# Reshaping an antibody Fv against a phage integrase

The target was a bacterial phage integrase, possibly a single domain of it: MKQYHDKLKAELWKRDRIKEIPKTWKEAVIRWFDEMQHKRSLIDDQWHVKWLNKYFSHLYLTEISKDLIDEIAKKREDEDVAPASVNCLLAFIRSVLRKAANKWARMM

The starting antibody Fv was: VH: EVKLQQSGAELVKPGASVKLSCTASGFTITDYAMHWVKQRPGQGLEWIGRIVARAGNIKYDPKFQGKATITVDMYSNIAYLRLTSLTSEDTAVYYCGRLPLSPEQHLWGAGTTVTVSS VL: DIELTQSPSSVPVTLGESVSISCRSSTSVEDFLGIDNLYWFLQRPGQSPQLLIYYASNRFSGVSDRFSGSGSGTDFTLRISRVEAGDFGVYYCLQPGLEDLTFGSGTKLEIK

Predicted structure:
């Protein structure tokens, strides 16, 4: 029992030493939320993710181009929302991408 | 090495208070939400609460409101759990944890046993 | 508030047998990312919990393929094939929220 337990603990300890850099939108969002727990409210950020799921959930970060972001802004505008709502969505996207770029550069 | 080191076992009298510590190594405690979990002998796990030290955000399960106080010393990288007005129902193992959405970053302390002798 | 109810509360098992453990939530565990955010942990006597399954069905690295998770929404199952001595202990499902955690009631796997 103790020997089996010690082996399993050693295997889990090894994995704690290796950090993965987010490569997909979903991975980046998960990391973003884990690092943004200090915000007073994350509810608007969650709604942005829910809305973005149908467009971004299957994408690698490298597939999220300026052209795609422009298309997303137009799709949100077409839903007859206030301009501030579109700006908040875009600010969220940029915040996620900026964190991923900073983490990628430091680890590279 | 990334780990959480918890303080040693406590034997305390009813009505007293106790302060448990959880020292983080290999990461900065203010970058994460730090959780506390209670487990009475032979019972399940109960979430006590969590603290995000950078923002001063603390949330408790209502059951522990007034019983537990969670704090962090950002300079020493230590999370604390203070329990007051101790009774036999507070006899338990208390775990600290870094339990984010990313499963790779889960980290548990080994637990601190508190025994309240009546 | 989400509640997680596990069944059975205890199950005696002979080494080499297979067993299934159920976790039911009062509301869907699907999070804002569209992920069934349900974890399974094993806690051996005197030990801290250890992660087995995340996102309902993904085995954590280094966990034996004898463990498999399934289910979606509100109903989840952990299956343990060919139970070994190291598998005995208490199994918990867990639903992490952004600000809180909800633990299941626990299922004790014990030697028959």
């Amino acid at each position: 029992m103790k020997q089996y337990h010690d082996k399993l603990k050693a295997e889990l300890w090894k994995r704690d030493r290796i950090k993965e850099i987010p490569k997909t939108w979903k991975e980046a969002v998960i990391r973003w939320f884990d690092e943004m727990q200090h915000k007073r409210s994350l509810i608007d950020d969650q709604w942005h993710v829910k809305w973005l799921n149908k467009y971004f959930s299957h994408l690698y970060l490298t597939e999220i181009s300026k052209d795609l972001i422009d298309e997303i802004a137009k799709k949100r505008e077409d839903e007859d929302v206030a301009p501030a709502s579109v700006n908040c969505l875009l600010a969220f996207i940029r915040s996620v991408l900026r964190k991923a770029a900073n983490k990628w550069a430091r680890m590279m | 090495e990334v780990k959480l080191q918890q303080s040693g076992a406590e034997l305390v009298k009813p009505g007293a208070s106790v302060k448990l510590s959880c020292t983080a190594s290999g990461f900065t405690i203010t970058d994460y939400a730090m959780h506390w979990v209670k487990q009475r002998p032979g019972q399940g796990l109960e979430w006590i609460g969590r603290i995000v030290a950078r923002a001063g955000n603390i949330k408790y399960d209502p059951k522990f409101q007034g019983k537990a106080t969670i704090t962090v010393d950002m300079y020493s990288n230590i999370a604390y759990l203070r329990l007051t007005s101790l009774t036999s129902e507070d006899t338990a193992v208390y775990y600290c944890g870094r339990l984010p959405l990313s499963p790779e970053q889960h980290l548990w302390g080994a637990g601190t046993t508190v025994t309240v002798s009546s | 508030d989400i509640e997680l109810t596990q069944s059975p509360s205890s199950v005696p098992v002979t080494l080499g047998e297979s067993v299934s453990i159920s976790c039911r939530s009062s509301t869907s565990v699907e999070d804002f990312l569209g992920i069934d955010n349900l974890y399974w942990f094993l806690q051996r006597p005197g030990q801290s919990p250890q992660l087995l399954i995340y996102y309902a069905s993904n085995r954590f690295s280094g966990v034996s393929d004898r463990f498999s998770g399934s289910g979606s929404g509100t109903d989840f199952t952990l299956r343990i094939s060919r139970v070994e001595a190291g598998d005995f202990g208490v199994y918990y499902c867990l639903q992490p929220g952004l600000e809180d955690l909800t633990f299941g009631s626990g299922t004790k796997l014990e030697i028959k």

The site combined a helical surface (Lys26, Val29, Ile30, Phe33, Asp34, Gln46, Val49, Lys50 and Asn53) with a loop (Gln37, His38, Lys39 and Arg40). VL lay against the helices, while VH met target Asp34 and the loop.

All the structures and binding effects here came from computation, not experiment. Antibody residues are marked VH or VL and numbered sequentially along each chain. Each design was built on, and compared with, the best one so far, which we will call the parent.

## Design 1: VL F32H + L33I + S61G

We begin in CDR-L1. VL Phe32 rested against target Phe33, Gln46, Val49 and Lys50, with a backbone hydrogen bond to Asn53. VL Leu33 touched target Val29, Ile30 and Val49, and VL Ser61 had no regular partner.

The design was predicted to bind far worse, and it could not be placed reliably on the target. A smaller, more polar histidine may have suited this greasy patch poorly, though any of the changes could have contributed.

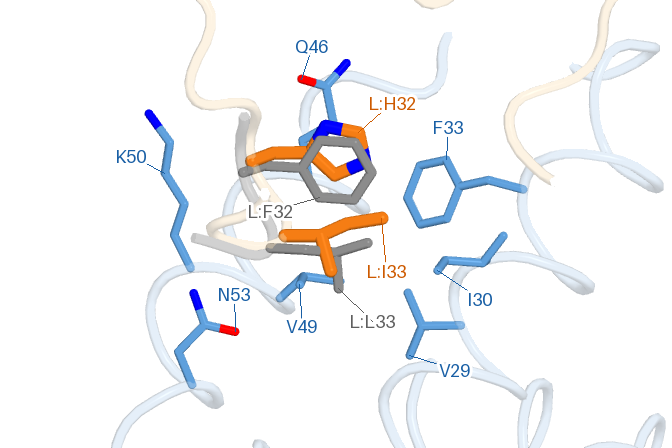
VL F32H and L33I, laid onto the parent's pose near target Val29, Ile30, Phe33 and Val49, with old side chains gray, new ones orange and target residues blue. Here and below, any dashes link polar atoms that lie close in one sampled model; the text counts only contacts that most of the models share.

## Design 2: VH L101I + VL Y55N

VH Leu101, in CDR-H3, hydrogen-bonded through its backbone to target Asp34. VL Tyr55, in CDR-L2, only grazed target Ile30.

Predicted affinity fell sharply, again with no dependable binding geometry. Isoleucine branches close to the backbone and might have disturbed the hydrogen bond, while asparagine offers little to a hydrophobic neighbor. The two effects could not be separated.

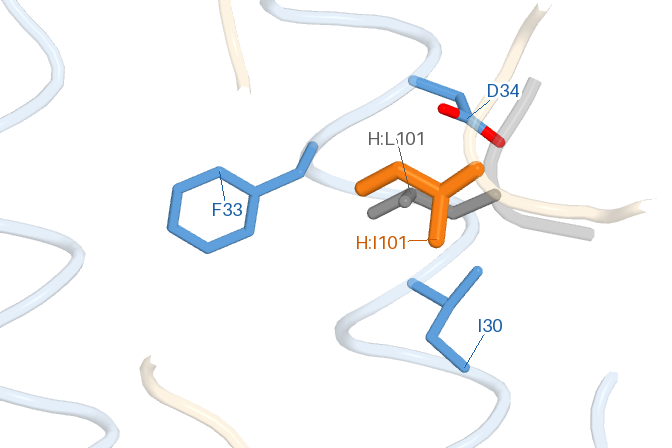
VH L101I beside target Ile30, Phe33 and Asp34.

## Design 3: VH S102I + VL F32P

VH Ser102 held target Asp34 through both backbone and side chain. VL Phe32 was the ring lying among target Phe33, Gln46, Val49 and Lys50.

This pair was expected to hurt badly, and the position of the Fv became uncertain. Isoleucine lacks serine's hydroxyl, and proline removes the aromatic ring while constraining the loop, so both were plausible culprits.

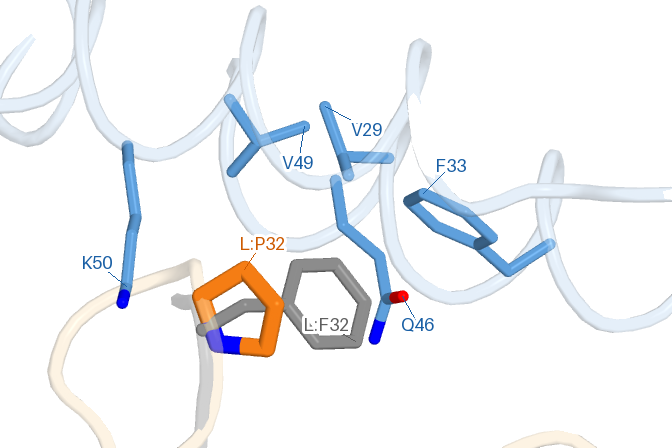
VL F32P among target Val29, Phe33, Gln46, Val49 and Lys50.

## Design 4: VH L101R + VL F60W + S61D

VH Leu101 supplied a backbone bond to target Asp34, whereas VL Phe60 and Ser61 made no lasting contact.

Predicted binding was about the same, so the parent stayed. VH Arg101 kept the bond, as a backbone interaction can when the side chain is swapped. In a shifted pose, VL Asp61 formed a salt bridge with target Lys19 but sat near the like-charged Asp16, and VL Trp60 found no partner. VH Asp31 paired with target Lys103 and VH Tyr32 engaged Glu35, while VL Leu98 left target Phe33, Leu42 and Gln46. Gains and losses seem to have cancelled.

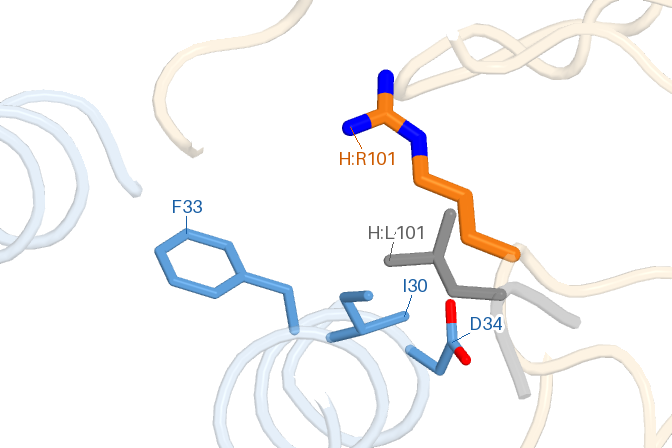
VH L101R near target Ile30, Phe33 and Asp34.

## Design 5: VH D31E + L107I + VL S61E

VH Asp31, in CDR-H1, brushed target Asp34. Neither VH Leu107 nor VL Ser61 touched the target consistently.

Predicted affinity held level, and the changes were dropped. The pose moved, but VH Glu31 still only brushed target Asp34 and the other two stayed out of contact, which probably left them little to contribute.

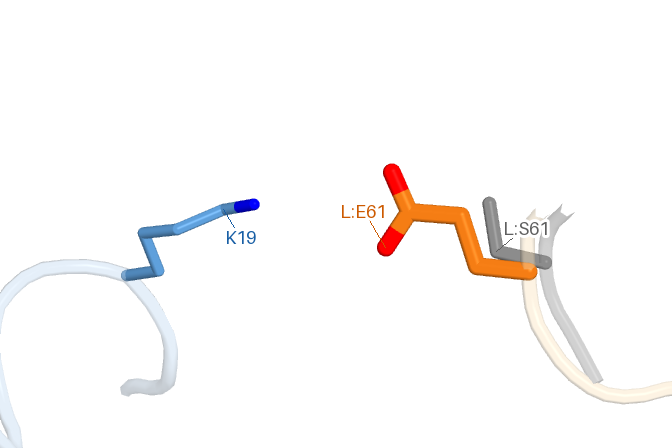
VL S61E and target Lys19, with the old binder laid onto the new pose.

## Design 6: VH P100L

VH Pro100, in CDR-H3, made only glancing contact with target Asp34.

With leucine there, the Fv was predicted to bind better, and it became the parent. VH Leu100 settled against target Asp34. The pose adjusted, giving VH Ala33 a backbone hydrogen bond to target Gln37 while VL Leu98 lost target Phe33. Leucine's longer reach and freer backbone may have let VH seat more closely.

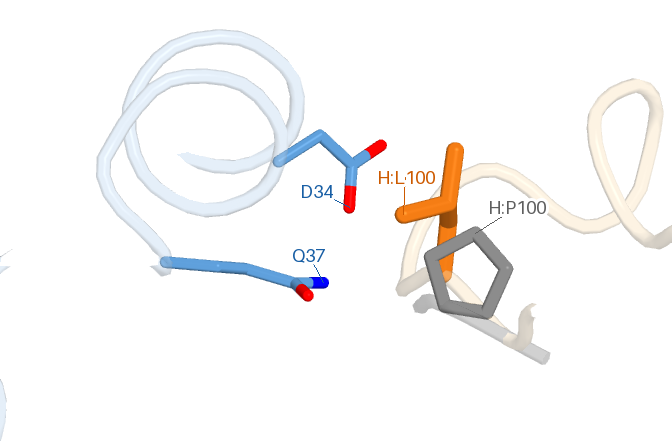
VH P100L near target Asp34 and Gln37, with the old binder laid onto the new pose.

## Design 7: VH L100I

Next, VH Leu100, resting on target Asp34, was exchanged for its isomer.

Predicted binding was weaker, so leucine stayed. VH Ile100 still touched target Asp34, and VL Leu98 regained target Phe33, but the pose shifted and VH Ala33 lost its bond to target Gln37. Notice that proline and isoleucine both lacked that bond. Shape apparently mattered here beyond hydrophobicity.

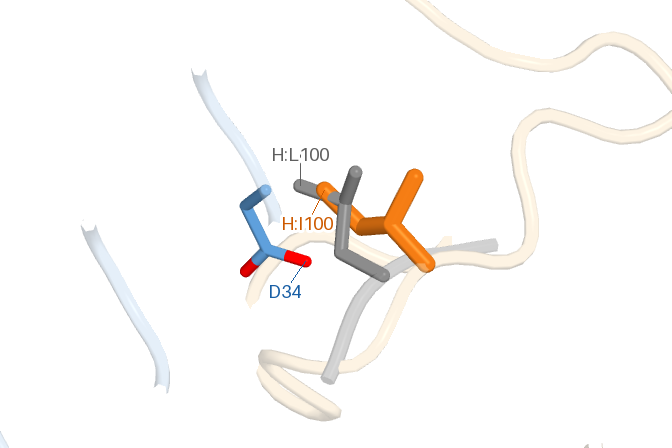
VH L100I against target Asp34, with the old binder laid onto the new pose.

## Design 8: VL Y55I

In the current parent, VL Tyr55 lay properly against target Ile30.

The change was expected to hurt and was not kept. VL Ile55 made no stable contact, and the return of VL Leu98 to target Phe33 did not compensate. The shorter side chain probably could not span the gap, a limitation that asparagine would have shared in design 2.

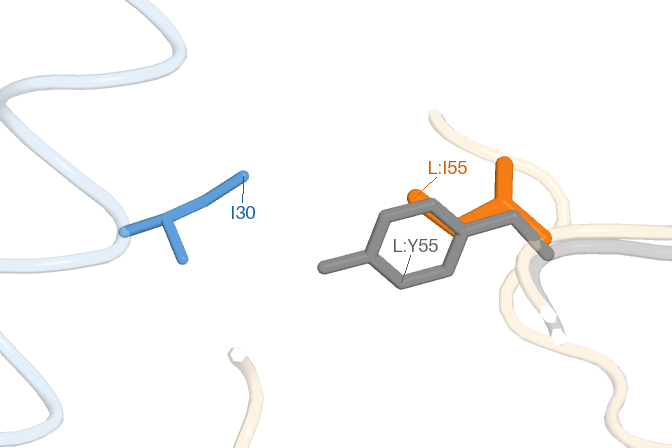
VL Y55I beside target Ile30.

## Design 9: VH G26R + Y32L

Both positions were in CDR-H1. VH Gly26 had no steady partner, and VH Tyr32 skimmed target Asp34 and Gln37.

Predicted affinity was essentially unchanged, and the parent remained. VH Arg26 made no contact, while VH Leu32 skimmed the same two residues, suggesting that the tyrosine ring had contributed little.

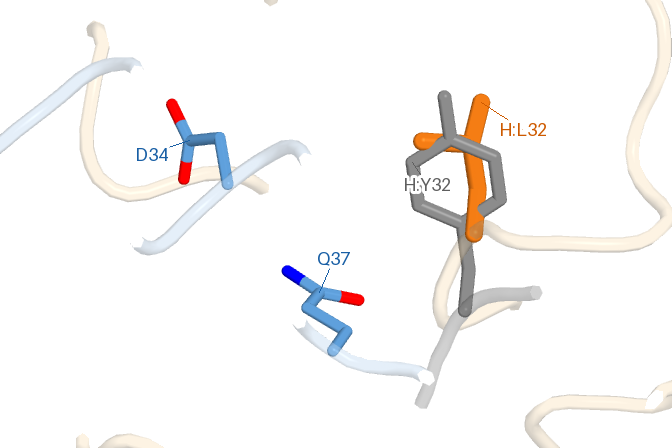
VH Y32L near target Asp34 and Gln37.

## Design 10: VH A55L + VL L33I + G97S

VH Ala55, in CDR-H2, touched target His38. VL Leu33 covered target Val29, Ile30 and Val49, and VL Gly97 sat out of contact in CDR-L3.

Predicted affinity rose, and all three changes were carried forward. VH Leu55 extended along target His38, Lys39 and Arg40, while VL Ile33 traded target Val49 for Lys26. As the pose shifted, VL Ile35 moved from target Lys26 to Ile30, and VL Leu98 recovered Phe33. VL Ser97 touched nothing consistently.

Lysine and arginine have hydrocarbon stems that nonpolar side chains can lie against, so broader packing may explain the gain, though no single change could be credited. L33I had also been in design 1, so it was evidently tolerable in other company.

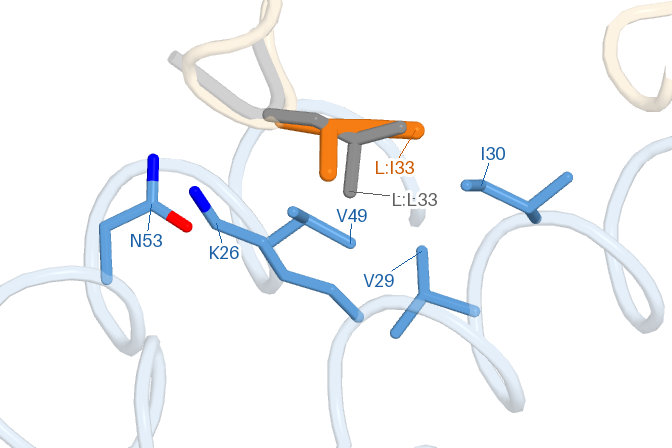
VL L33I among target Lys26, Val29, Ile30, Val49 and Asn53.

## Design 11: VL D36N

VL Asp36, in CDR-L1, had no persistent contact with the target.

Removing its charge made no real difference to predicted binding, and aspartate stayed. The pose shifted, but VL Asn36 was likewise unengaged, so the charge probably mattered little to the interface.

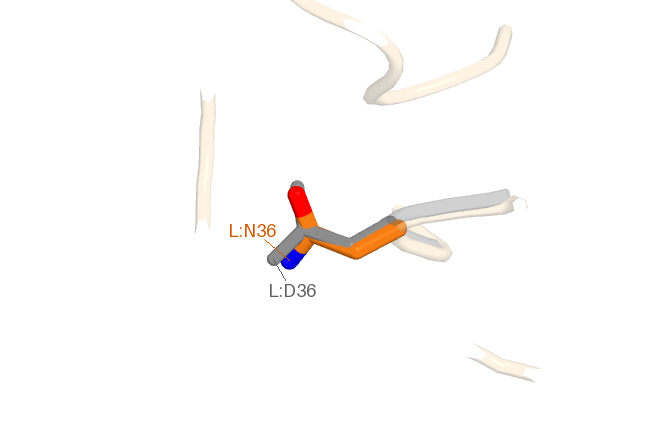
VL D36N, with the old binder laid onto the new pose and no target residue close enough to draw.

## Design 12: VH S102D + VL F32L + L98R

VH Ser102 made a backbone bond to target Asp34. VL Phe32 still spanned target Phe33, Gln46, Val49 and Lys50 and bonded to Asn53, while VL Leu98 leaned on target Phe33 and Gln46.

Predicted binding was much weaker, and the parent stood. VL Leu32 retained only target Gln46. VL Arg98 left its old partners to touch target Leu42 and hydrogen-bond to the Lys39 backbone. VH Asp102 kept its bond but put a negative charge beside target Asp34.

New contacts elsewhere, including VH Tyr32 with target Glu35, did not make up the loss. Uncovering target Phe33 and pairing like charges were both plausible costs.

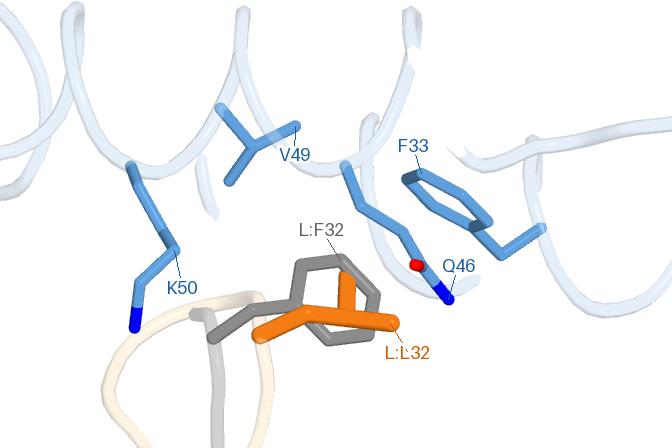
VL F32L facing target Phe33, Gln46, Val49 and Lys50.

## Design 13: VH Y32L

This change now came alone, with VH Tyr32 still at the fringe of target Asp34 and Gln37.

The design was predicted to bind about as well as the parent, which was retained. VH Leu32 grazed only target Gln37, and a shift in pose brought VH Asp31 against target His38, apparently too small a gain to matter.

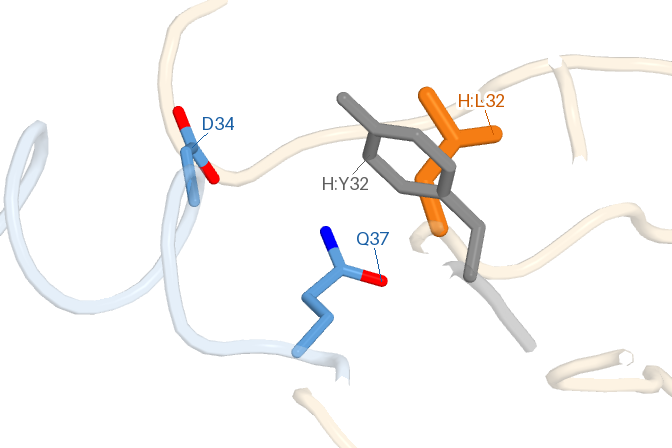
VH Y32L alongside target Asp34 and Gln37.

## Design 14: VH Y32L + L99F

VH Tyr32 lightly touched target Asp34 and Gln37, and VH Leu99, in CDR-H3, just reached target Gln37.

Together the changes were expected to help, and this became the parent. VH Leu32 grazed target Gln37, and VH Phe99 had no steady target contact. VH Asp31, however, now both rested on target His38 and formed a backbone-to-backbone hydrogen bond with it.

Since Y32L alone had been neutral, the comparison pointed to L99F, at least alongside VH Leu32. Its own contacts did not explain the gain, but the ring may have supported CDR-H1 from within the antibody.

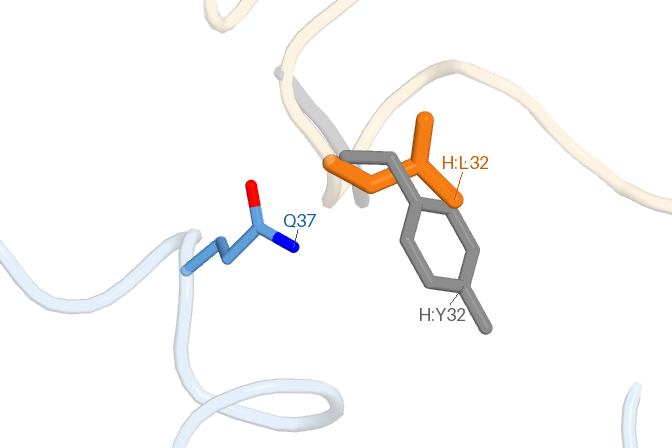
VH Y32L near target Gln37, with the old binder laid onto the new pose.

## Design 15: VH L32Y + L55A

These changes restored two starting residues. VH Leu32 had been grazing target Gln37, and VH Leu55 lay along target His38, Lys39 and Arg40.

Predicted affinity hardly moved, so the parent was kept. VH Tyr32 again skimmed target Asp34 and Gln37, and VH Ala55 reached only His38. VH Asp31 lost its packing on target His38 but kept the backbone bond. Unless the reversions offset each other, neither leucine was essential here, which cautions against crediting A55L for design 10.

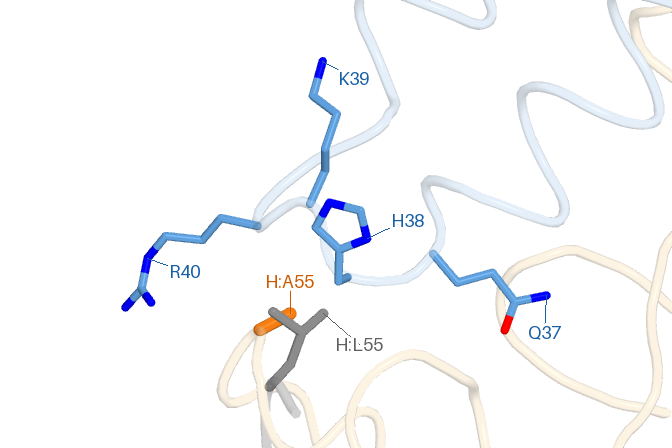
VH L55A beside target Gln37, His38, Lys39 and Arg40.

## The resulting Fv

The best overall was design 14, carrying VH Y32L + A55L + L99F + P100L and VL L33I + G97S. It was predicted to bind far better than the starting Fv, with a confidently modelled interface.

Its sequence was: VH: EVKLQQSGAELVKPGASVKLSCTASGFTITDLAMHWVKQRPGQGLEWIGRIVARLGNIKYDPKFQGKATITVDMYSNIAYLRLTSLTSEDTAVYYCGRFLLSPEQHLWGAGTTVTVSS VL: DIELTQSPSSVPVTLGESVSISCRSSTSVEDFIGIDNLYWFLQRPGQSPQLLIYYASNRFSGVSDRFSGSGSGTDFTLRISRVEAGDFGVYYCLQPSLEDLTFGSGTKLEIK

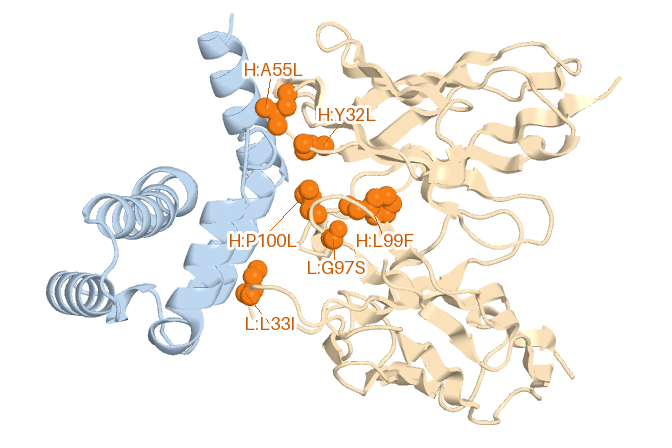
The whole final complex, with the target pale blue, the binder pale orange and side chains that differ from the start as orange spheres.

## What this target wants

On the helices, the predictions favored broad nonpolar cover. VL Phe32 lay across target Phe33, Gln46, Val49 and Lys50, and every design replacing it had much weaker predicted binding, although each carried other changes. VL Ile33, Ile35 and Leu98 completed the cover, and VL position 55 appeared to need tyrosine's reach to target Ile30.

Around target Asp34 and the loop, the predictions favored backbone hydrogen bonds: VH Leu101 and Ser102 to Asp34, VH Ala33 to Gln37, and VH Asp31 to His38. Leucine at VH 100 and phenylalanine at VH 99 seemed to help set up the latter two. VH Arg54 and Leu55 added packing on the loop, though VH positions 32 and 55 looked permissive.

The predictions argued against proline or isoleucine at VH 100, shorter side chains at VL 32 and 55 and, less certainly, a bulky or acidic replacement for VH Ser102. Charge changes at the margins brought no predicted gain.